Mutating a nanobody against an acyl carrier protein

The nanobody covered a mostly helical surface on its target, an acyl carrier protein from Hymenobacteraceae. On that surface, valine, leucine, isoleucine and alanine side chains offered nonpolar footholds among acidic and basic residues. All structures and binding effects here were predicted by computation, and none was measured in an experiment.

The target sequence was: MVTATAPSIAQKVVHIISRIKRIQPNRLRVTSQLHKELGFDTADVVDIILALEKRFKIVIPDEVPLNTVGDFVEYVSIHSKN

The starting nanobody was: QVQLVESGGALVQPGGSLRLSCAASGFTFSTANTRWYRQAPGKEREWVAYILSEGGRISYEDSVKGRFTISRDDARNTVYLQMNSLKPEDTAVYYCAHMLIFEDFGGEGSWGQGTQVTVSS

Residues were numbered sequentially along each chain, not by an antibody scheme. At the start, the binder's CDR1 and CDR3 met at target Asp47, CDR2 lay against target Val46 and Leu50, and the framework residues Tyr37 and Trp47 rested on target Asp41 and Thr42. Each design was made from, and compared with, the best one so far, called the baseline.

The first design carried D104R in CDR3, where the binder's aspartate had formed a salt bridge with target Arg19. It was predicted to bind worse, and no reliable pose emerged. Reversing the charge probably turned an attraction to that arginine into a repulsion.

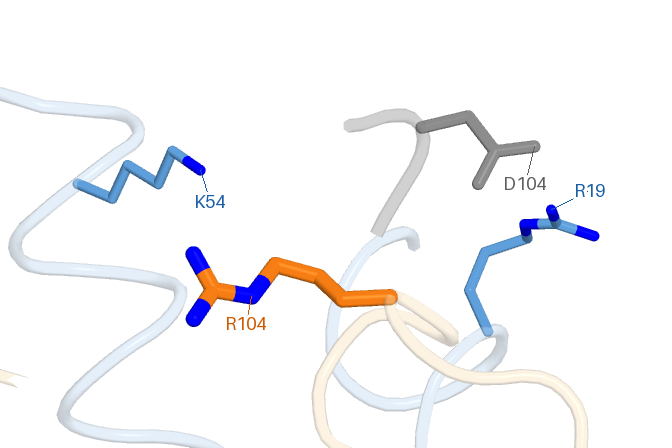
D104R is overlaid on the baseline pose, with the old side chain in gray, the new one in orange, and target Arg19 and Lys54 in blue. Throughout, dashed lines are the polar contacts of just the one model drawn; the description keeps to bonds found in a majority of the models.

The second design combined T34M in CDR1 with F105D in CDR3. Binder Thr34 had made no consistent contact with the target, while Phe105 had rested against target Ile16, Ala51 and Arg55. The result was a large predicted loss. The binder could not be placed with confidence, and this pair alone could not show which mutation was responsible.

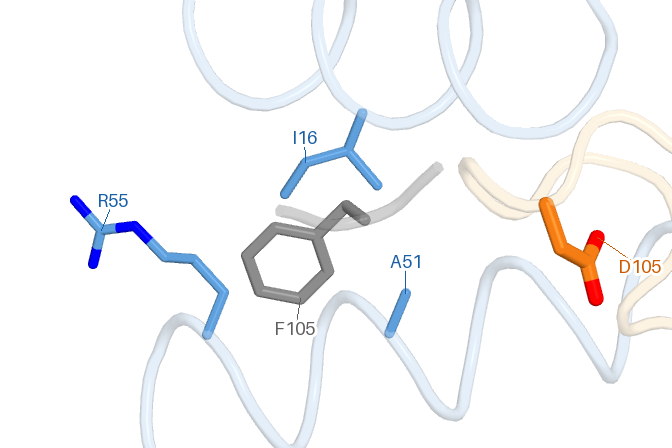
F105D is superimposed on the baseline pose beside target Ile16, Ala51 and Arg55.

Next came R35A in CDR1 with R57G in CDR2. Binder Arg35 had touched target Ala43 and formed a salt bridge with Asp47, and binder Arg57 had paired with target Glu53 and Asp62. The modelled interface deteriorated sharply, leaving no dependable contacts to inspect. Removing two positive charges that faced acidic residues was a plausible cause, although their shares could not be separated.

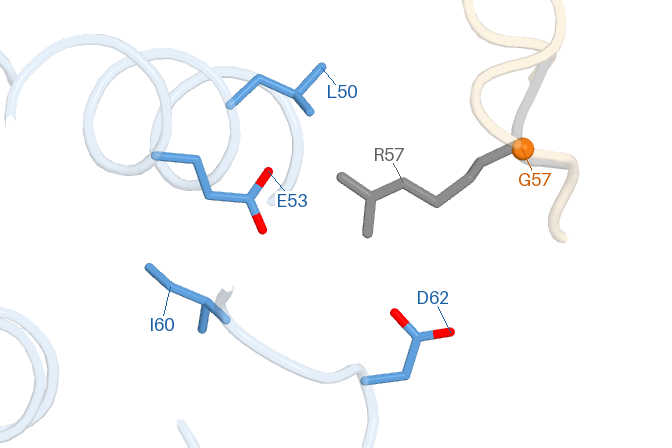
R57G is shown on the baseline pose with target Leu50, Glu53, Ile60 and Asp62.

The fourth design took T34M alone, changing the CDR1 threonine that had no lasting partner on the target. By the model, it was much less likely to bind. Its placement was uncertain and contacts did not explain the loss, though a longer side chain might have disturbed the loop next to binder Arg35. This mutation was therefore enough to account for the second design's result, which left the effect of F105D open.

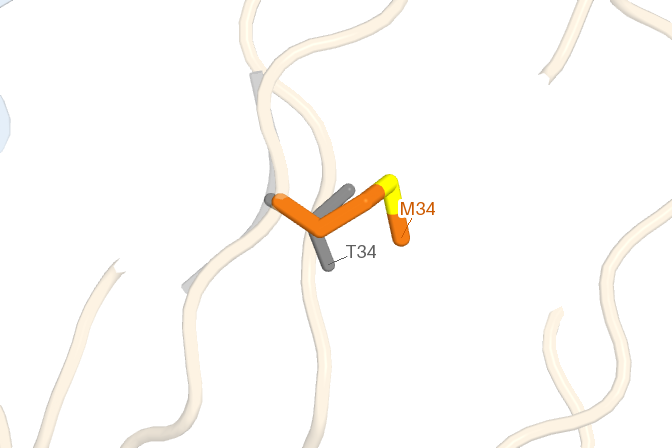
T34M is overlaid on the baseline pose, with no target residue near enough to be drawn.

The fifth design exchanged aromatic rings, with Y50F in CDR2 and F105W in CDR3. Binder Tyr50 had leaned on target Val46, and binder Phe105 on target Ile16, Ala51 and Arg55. Together the mutations were expected to reduce affinity. No trustworthy pose was available to tell whether the missing hydroxyl, the larger ring or both had mattered.

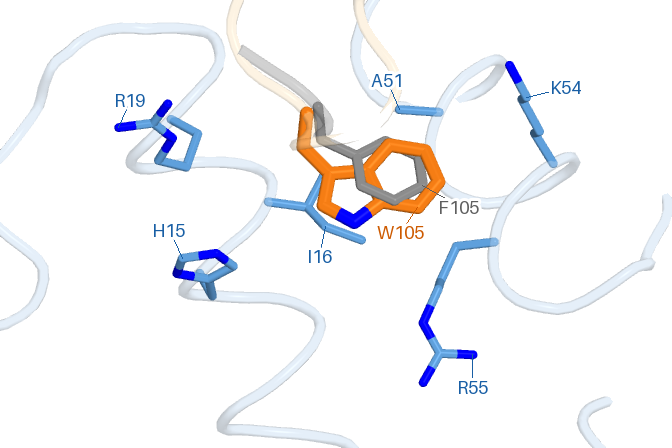
F105W appears among target His15, Ile16, Arg19, Ala51, Lys54 and Arg55.

In the sixth design, R57W replaced the CDR2 arginine that had bridged to target Glu53 and Asp62, and G106Y replaced a CDR3 glycine that had only grazed target Arg19. Predicted binding was far worse, and the arrangement of the complex was unresolved. The cost could have come from losing the charge pairs, from adding two bulky rings, or from restricting the backbone at a flexible glycine.

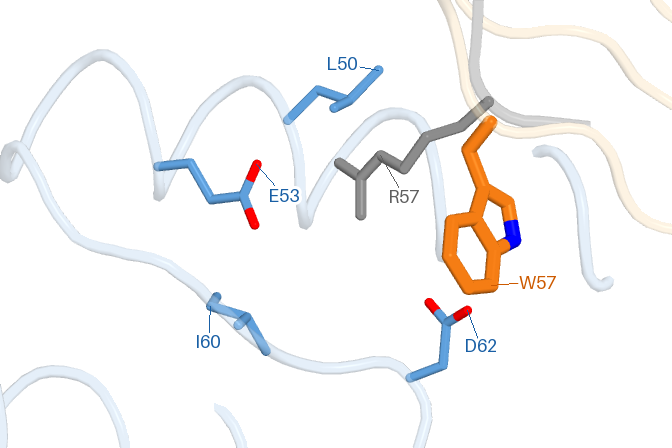
R57W is laid over the baseline pose near target Leu50, Glu53, Ile60 and Asp62.

The seventh design made the single mutation R35H, at the CDR1 arginine that had contacted target Ala43 and Asp47. A large predicted loss followed, with no convincing pose. Histidine is shorter than arginine and mostly uncharged at neutral pH, so it probably could not sustain the salt bridge.

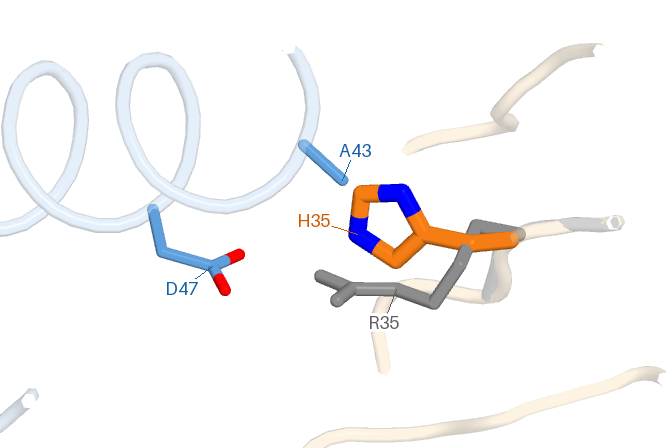
R35H is set on the baseline pose beside target Ala43 and Asp47.

The eighth design joined N33S in CDR1 to L52D in CDR2. Binder Asn33 had brushed target Asp47 and Leu50, while binder Leu52 had nestled against target Val46 and Leu50. This pair was expected to reduce affinity greatly. The new contacts could not be established, but a carboxylate is costly to bury against nonpolar side chains. That made L52D a reasonable suspect without clearing N33S.

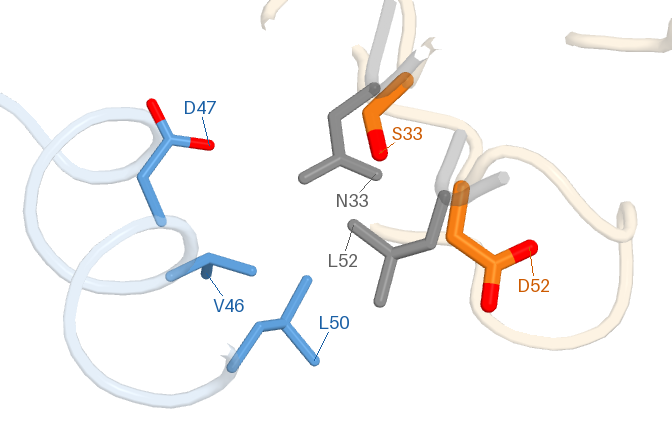
N33S and L52D are overlaid on the baseline pose with target Val46, Asp47 and Leu50.

The ninth design paired N33H with F105M. The binder's asparagine had made only glancing contact with target Asp47 and Leu50, and its phenylalanine had sat against target Ile16, Ala51 and Arg55. The modelled interface deteriorated, and the binder's position became uncertain. Histidine may have crowded its neighbours, or methionine may have fitted less well than the ring, but neither was tested alone.

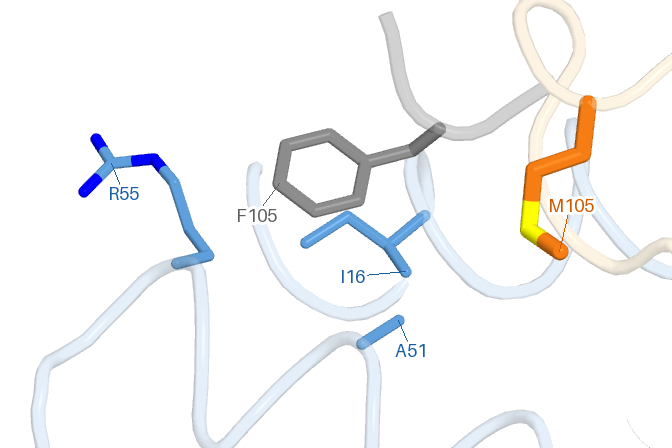
F105M is superimposed on the baseline pose near target Ile16, Ala51 and Arg55.

With R35Q, the tenth design put glutamine in place of the CDR1 arginine that had lain against target Ala43 and paired with Asp47. The model rated it far less likely to bind and gave no firm placement. Glutamine can donate hydrogen bonds but has no charge, which suggested that polarity alone was insufficient opposite this aspartate.

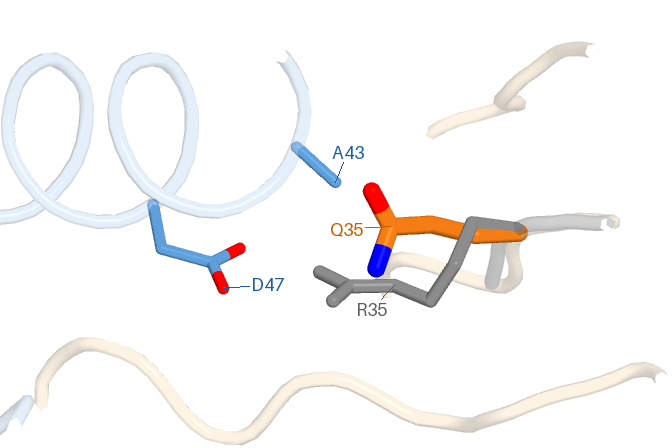
R35Q is shown on the baseline pose with target Ala43 and Asp47.

The eleventh design introduced D104K at the CDR3 aspartate that had paired with target Arg19. This brought a predicted loss, without a pose clear enough to interpret. Lysine and arginine had now fared alike here, consistent with a positive charge being unwelcome beside a basic part of the target.

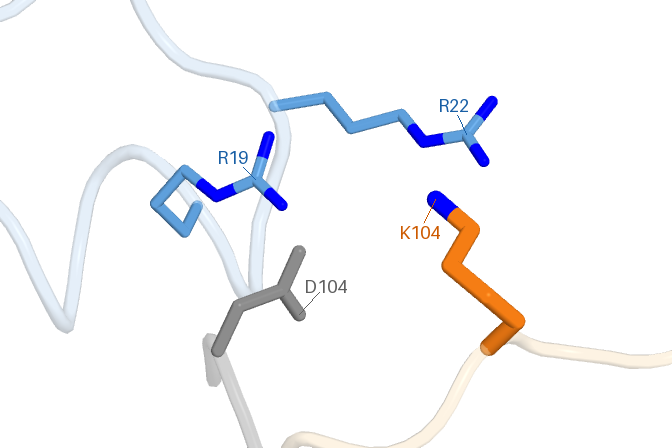
D104K is laid over the baseline pose near target Arg19 and Arg22.

In the twelfth design, R35Y placed an aromatic ring where the binder's arginine had met target Ala43 and Asp47. It was predicted to bind much worse, and its contacts remained uncertain. Tyrosine offered bulk and a hydroxyl, but these apparently could not substitute for a positive charge on a flexible chain.

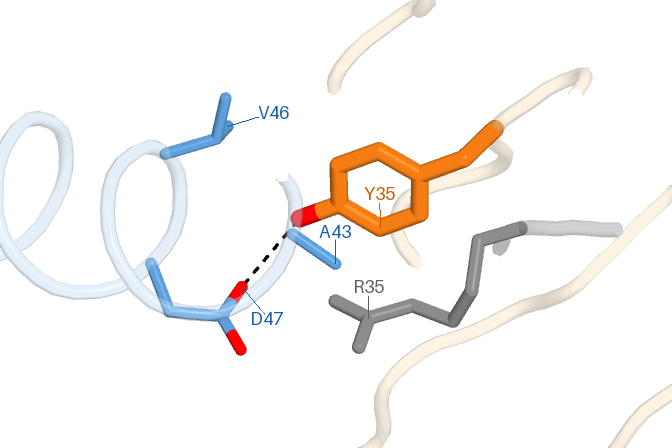
R35Y appears with target Ala43, Val46 and Asp47.

The thirteenth design enlarged two nonpolar side chains through L52F and F105W. The CDR2 leucine had covered target Val46 and Leu50, and the CDR3 phenylalanine had touched target Ile16, Ala51 and Arg55. The modelled interface deteriorated badly, with no credible pose. F105W had cost less when paired with Y50F, so the ring at binder position 52 may have been a poor fit, though the comparison was indirect.

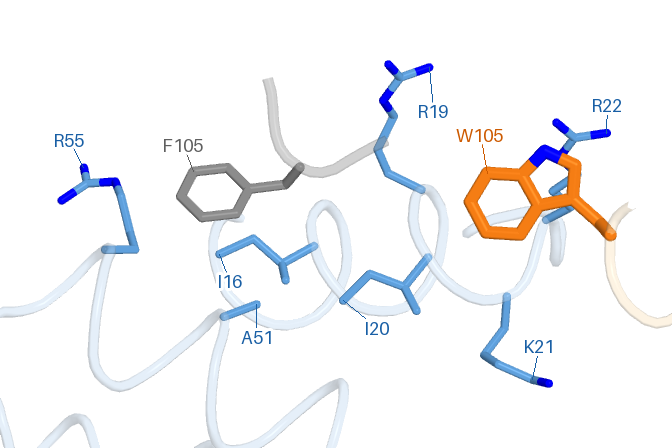
F105W is overlaid on the baseline pose among target Ile16, Arg19, Ile20, Lys21, Arg22, Ala51 and Arg55.

The fourteenth design made two charge-preserving mutations, R35K and D104E. Binder Arg35 had engaged target Ala43 and Asp47, and binder Asp104 had bridged to target Arg19. The predicted loss was large, and the new side chains could not be located reliably. Salt bridges depend on reach and direction as well as charge, so altered geometry was a possible explanation.

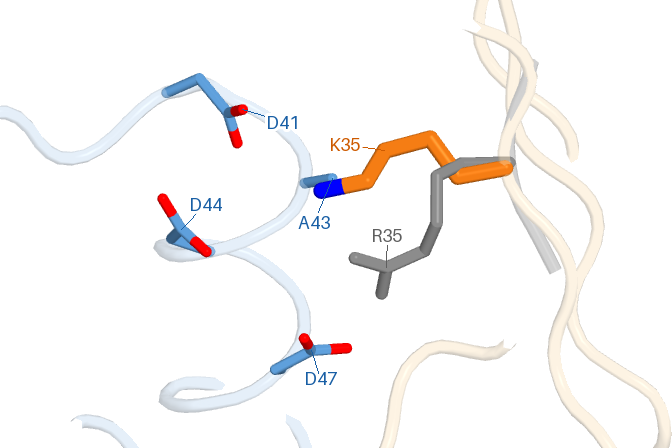
R35K is set on the baseline pose with target Asp41, Ala43, Asp44 and Asp47.

The fifteenth design carried R35K by itself, again replacing the arginine that had contacted target Ala43 and Asp47. It was expected to reduce affinity, although less severely than the preceding pair. The pose was still unsettled. In this setting, the shorter lysine may have reached the aspartate less easily, and the milder loss suggested that D104E had added a cost of its own.

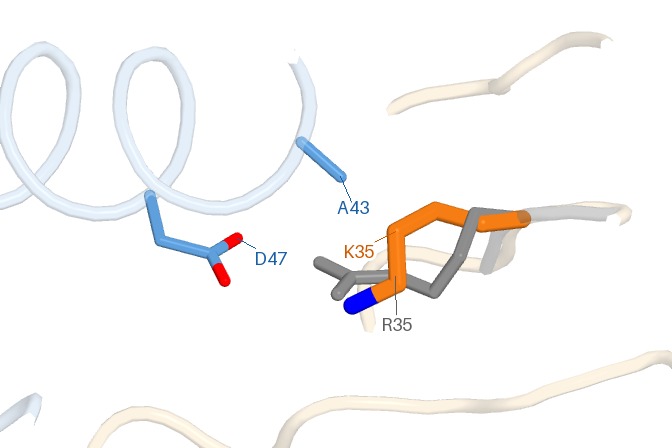
R35K is superimposed on the baseline pose beside target Ala43 and Asp47.

The sixteenth design combined F29V in CDR1 with F105D in CDR3. Binder Phe29 had made no persistent target contact, while Phe105 had lain against target Ile16, Ala51 and Arg55. This design was predicted to bind better and became the baseline, carrying both mutations forward.

Binder Val29 also had no regular partner on the target. Binder Asp105 kept contact with target Ile16 and formed a salt bridge with Arg55, while binder Ile101 picked up the contact with target Ala51. An acid plausibly suited this basic neighbourhood, but F29V could have helped indirectly through the shape of CDR1, so the gain belonged to the pair.

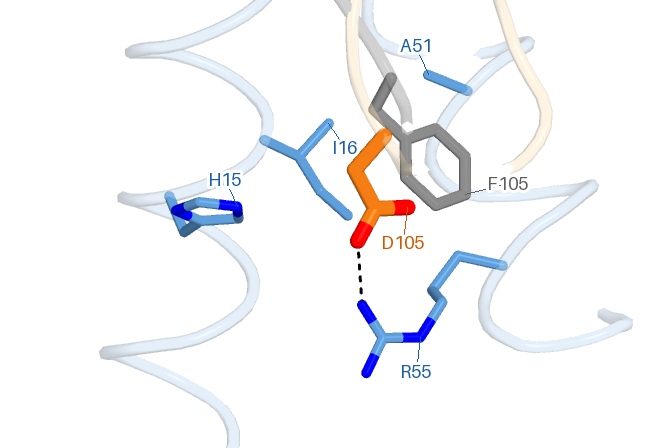
F105D appears with target His15, Ile16, Ala51 and Arg55.

On that baseline, the seventeenth design added G107S, at a CDR3 glycine that had skimmed target Arg19, Ile20 and Arg22. By the model, it was less likely to bind, and the mutation was dropped. Serine made the same faint contacts, so these did not explain the loss. The loop may have needed the backbone freedom of glycine.

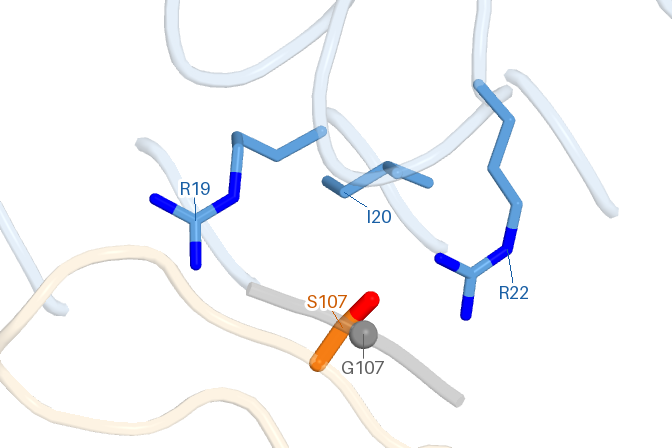
G107S is shown near target Arg19, Ile20 and Arg22.

The eighteenth design brought R35K into the baseline containing F29V and F105D, where binder Arg35 had formed a salt bridge with target Asp47. The modelled interface improved greatly, and the mutation was kept.

Binder Lys35 held that salt bridge and also settled against target Ala43. In CDR3, Met99 gained contact with target Ile20, Ile101 with target Lys54, and Glu103 formed a salt bridge with target Lys57. Meanwhile, binder Asp104 lost its bridge to target Arg19, and binder Asp105 left target Ile16 and Arg55. Lysine may have let the binder sit differently, in a way that paid off only once the other two mutations were present. The same mutation had thus given a predicted loss in one sequence and a large predicted gain in another.

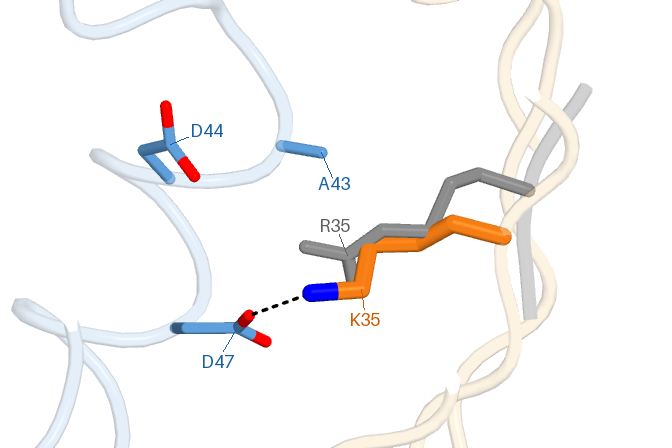
R35K appears beside target Ala43, Asp44 and Asp47.

This design, with F29V, R35K and F105D, was the best overall. It was predicted to bind far better than the start, although its interface was modelled with only moderate confidence.

Its sequence was: QVQLVESGGALVQPGGSLRLSCAASGFTVSTANTKWYRQAPGKEREWVAYILSEGGRISYEDSVKGRFTISRDDARNTVYLQMNSLKPEDTAVYYCAHMLIFEDDGGEGSWGQGTQVTVSS

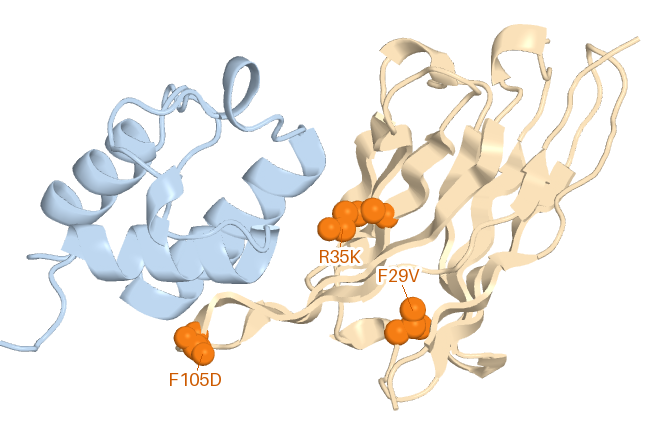
The whole final complex is shown with the target in pale blue, the binder in pale orange, and the side chains that differ from the start as orange spheres.

What, then, did this target want from a binder? The predictions favored a flexible, positively charged side chain at binder position 35, facing target Asp47, which also took a hydrogen bond from binder Asn33 in the best design. Whether arginine or lysine served better depended on the rest of the sequence. Around that charge pair, the best model used aromatic and nonpolar side chains. Binder Tyr37 and Trp47 covered the target from Asp41 to Ala43, and binder Tyr50 and Leu52 shared target Val46. Binder Met99 and Ile101 flanked target Asp47 and between them reached target Ile20, Leu50, Ala51 and Lys54.

Toward the target's basic residues, the predictions favored an acidic CDR3. Its partners shifted between designs, ending with binder Glu103 paired with target Lys57, and binder Asp105 paired with target Arg19 and hydrogen-bonded to His15.

The predictions disfavored uncharged residues at binder position 35, positive charge at 104, methionine at 34 and serine in place of Gly107. Replacing binder Leu52 with an acid or a ring also looked unfavorable, as did replacing binder Arg57. Those mutations were tested only in pairs, however, and Arg57 was not among the best design's contacts.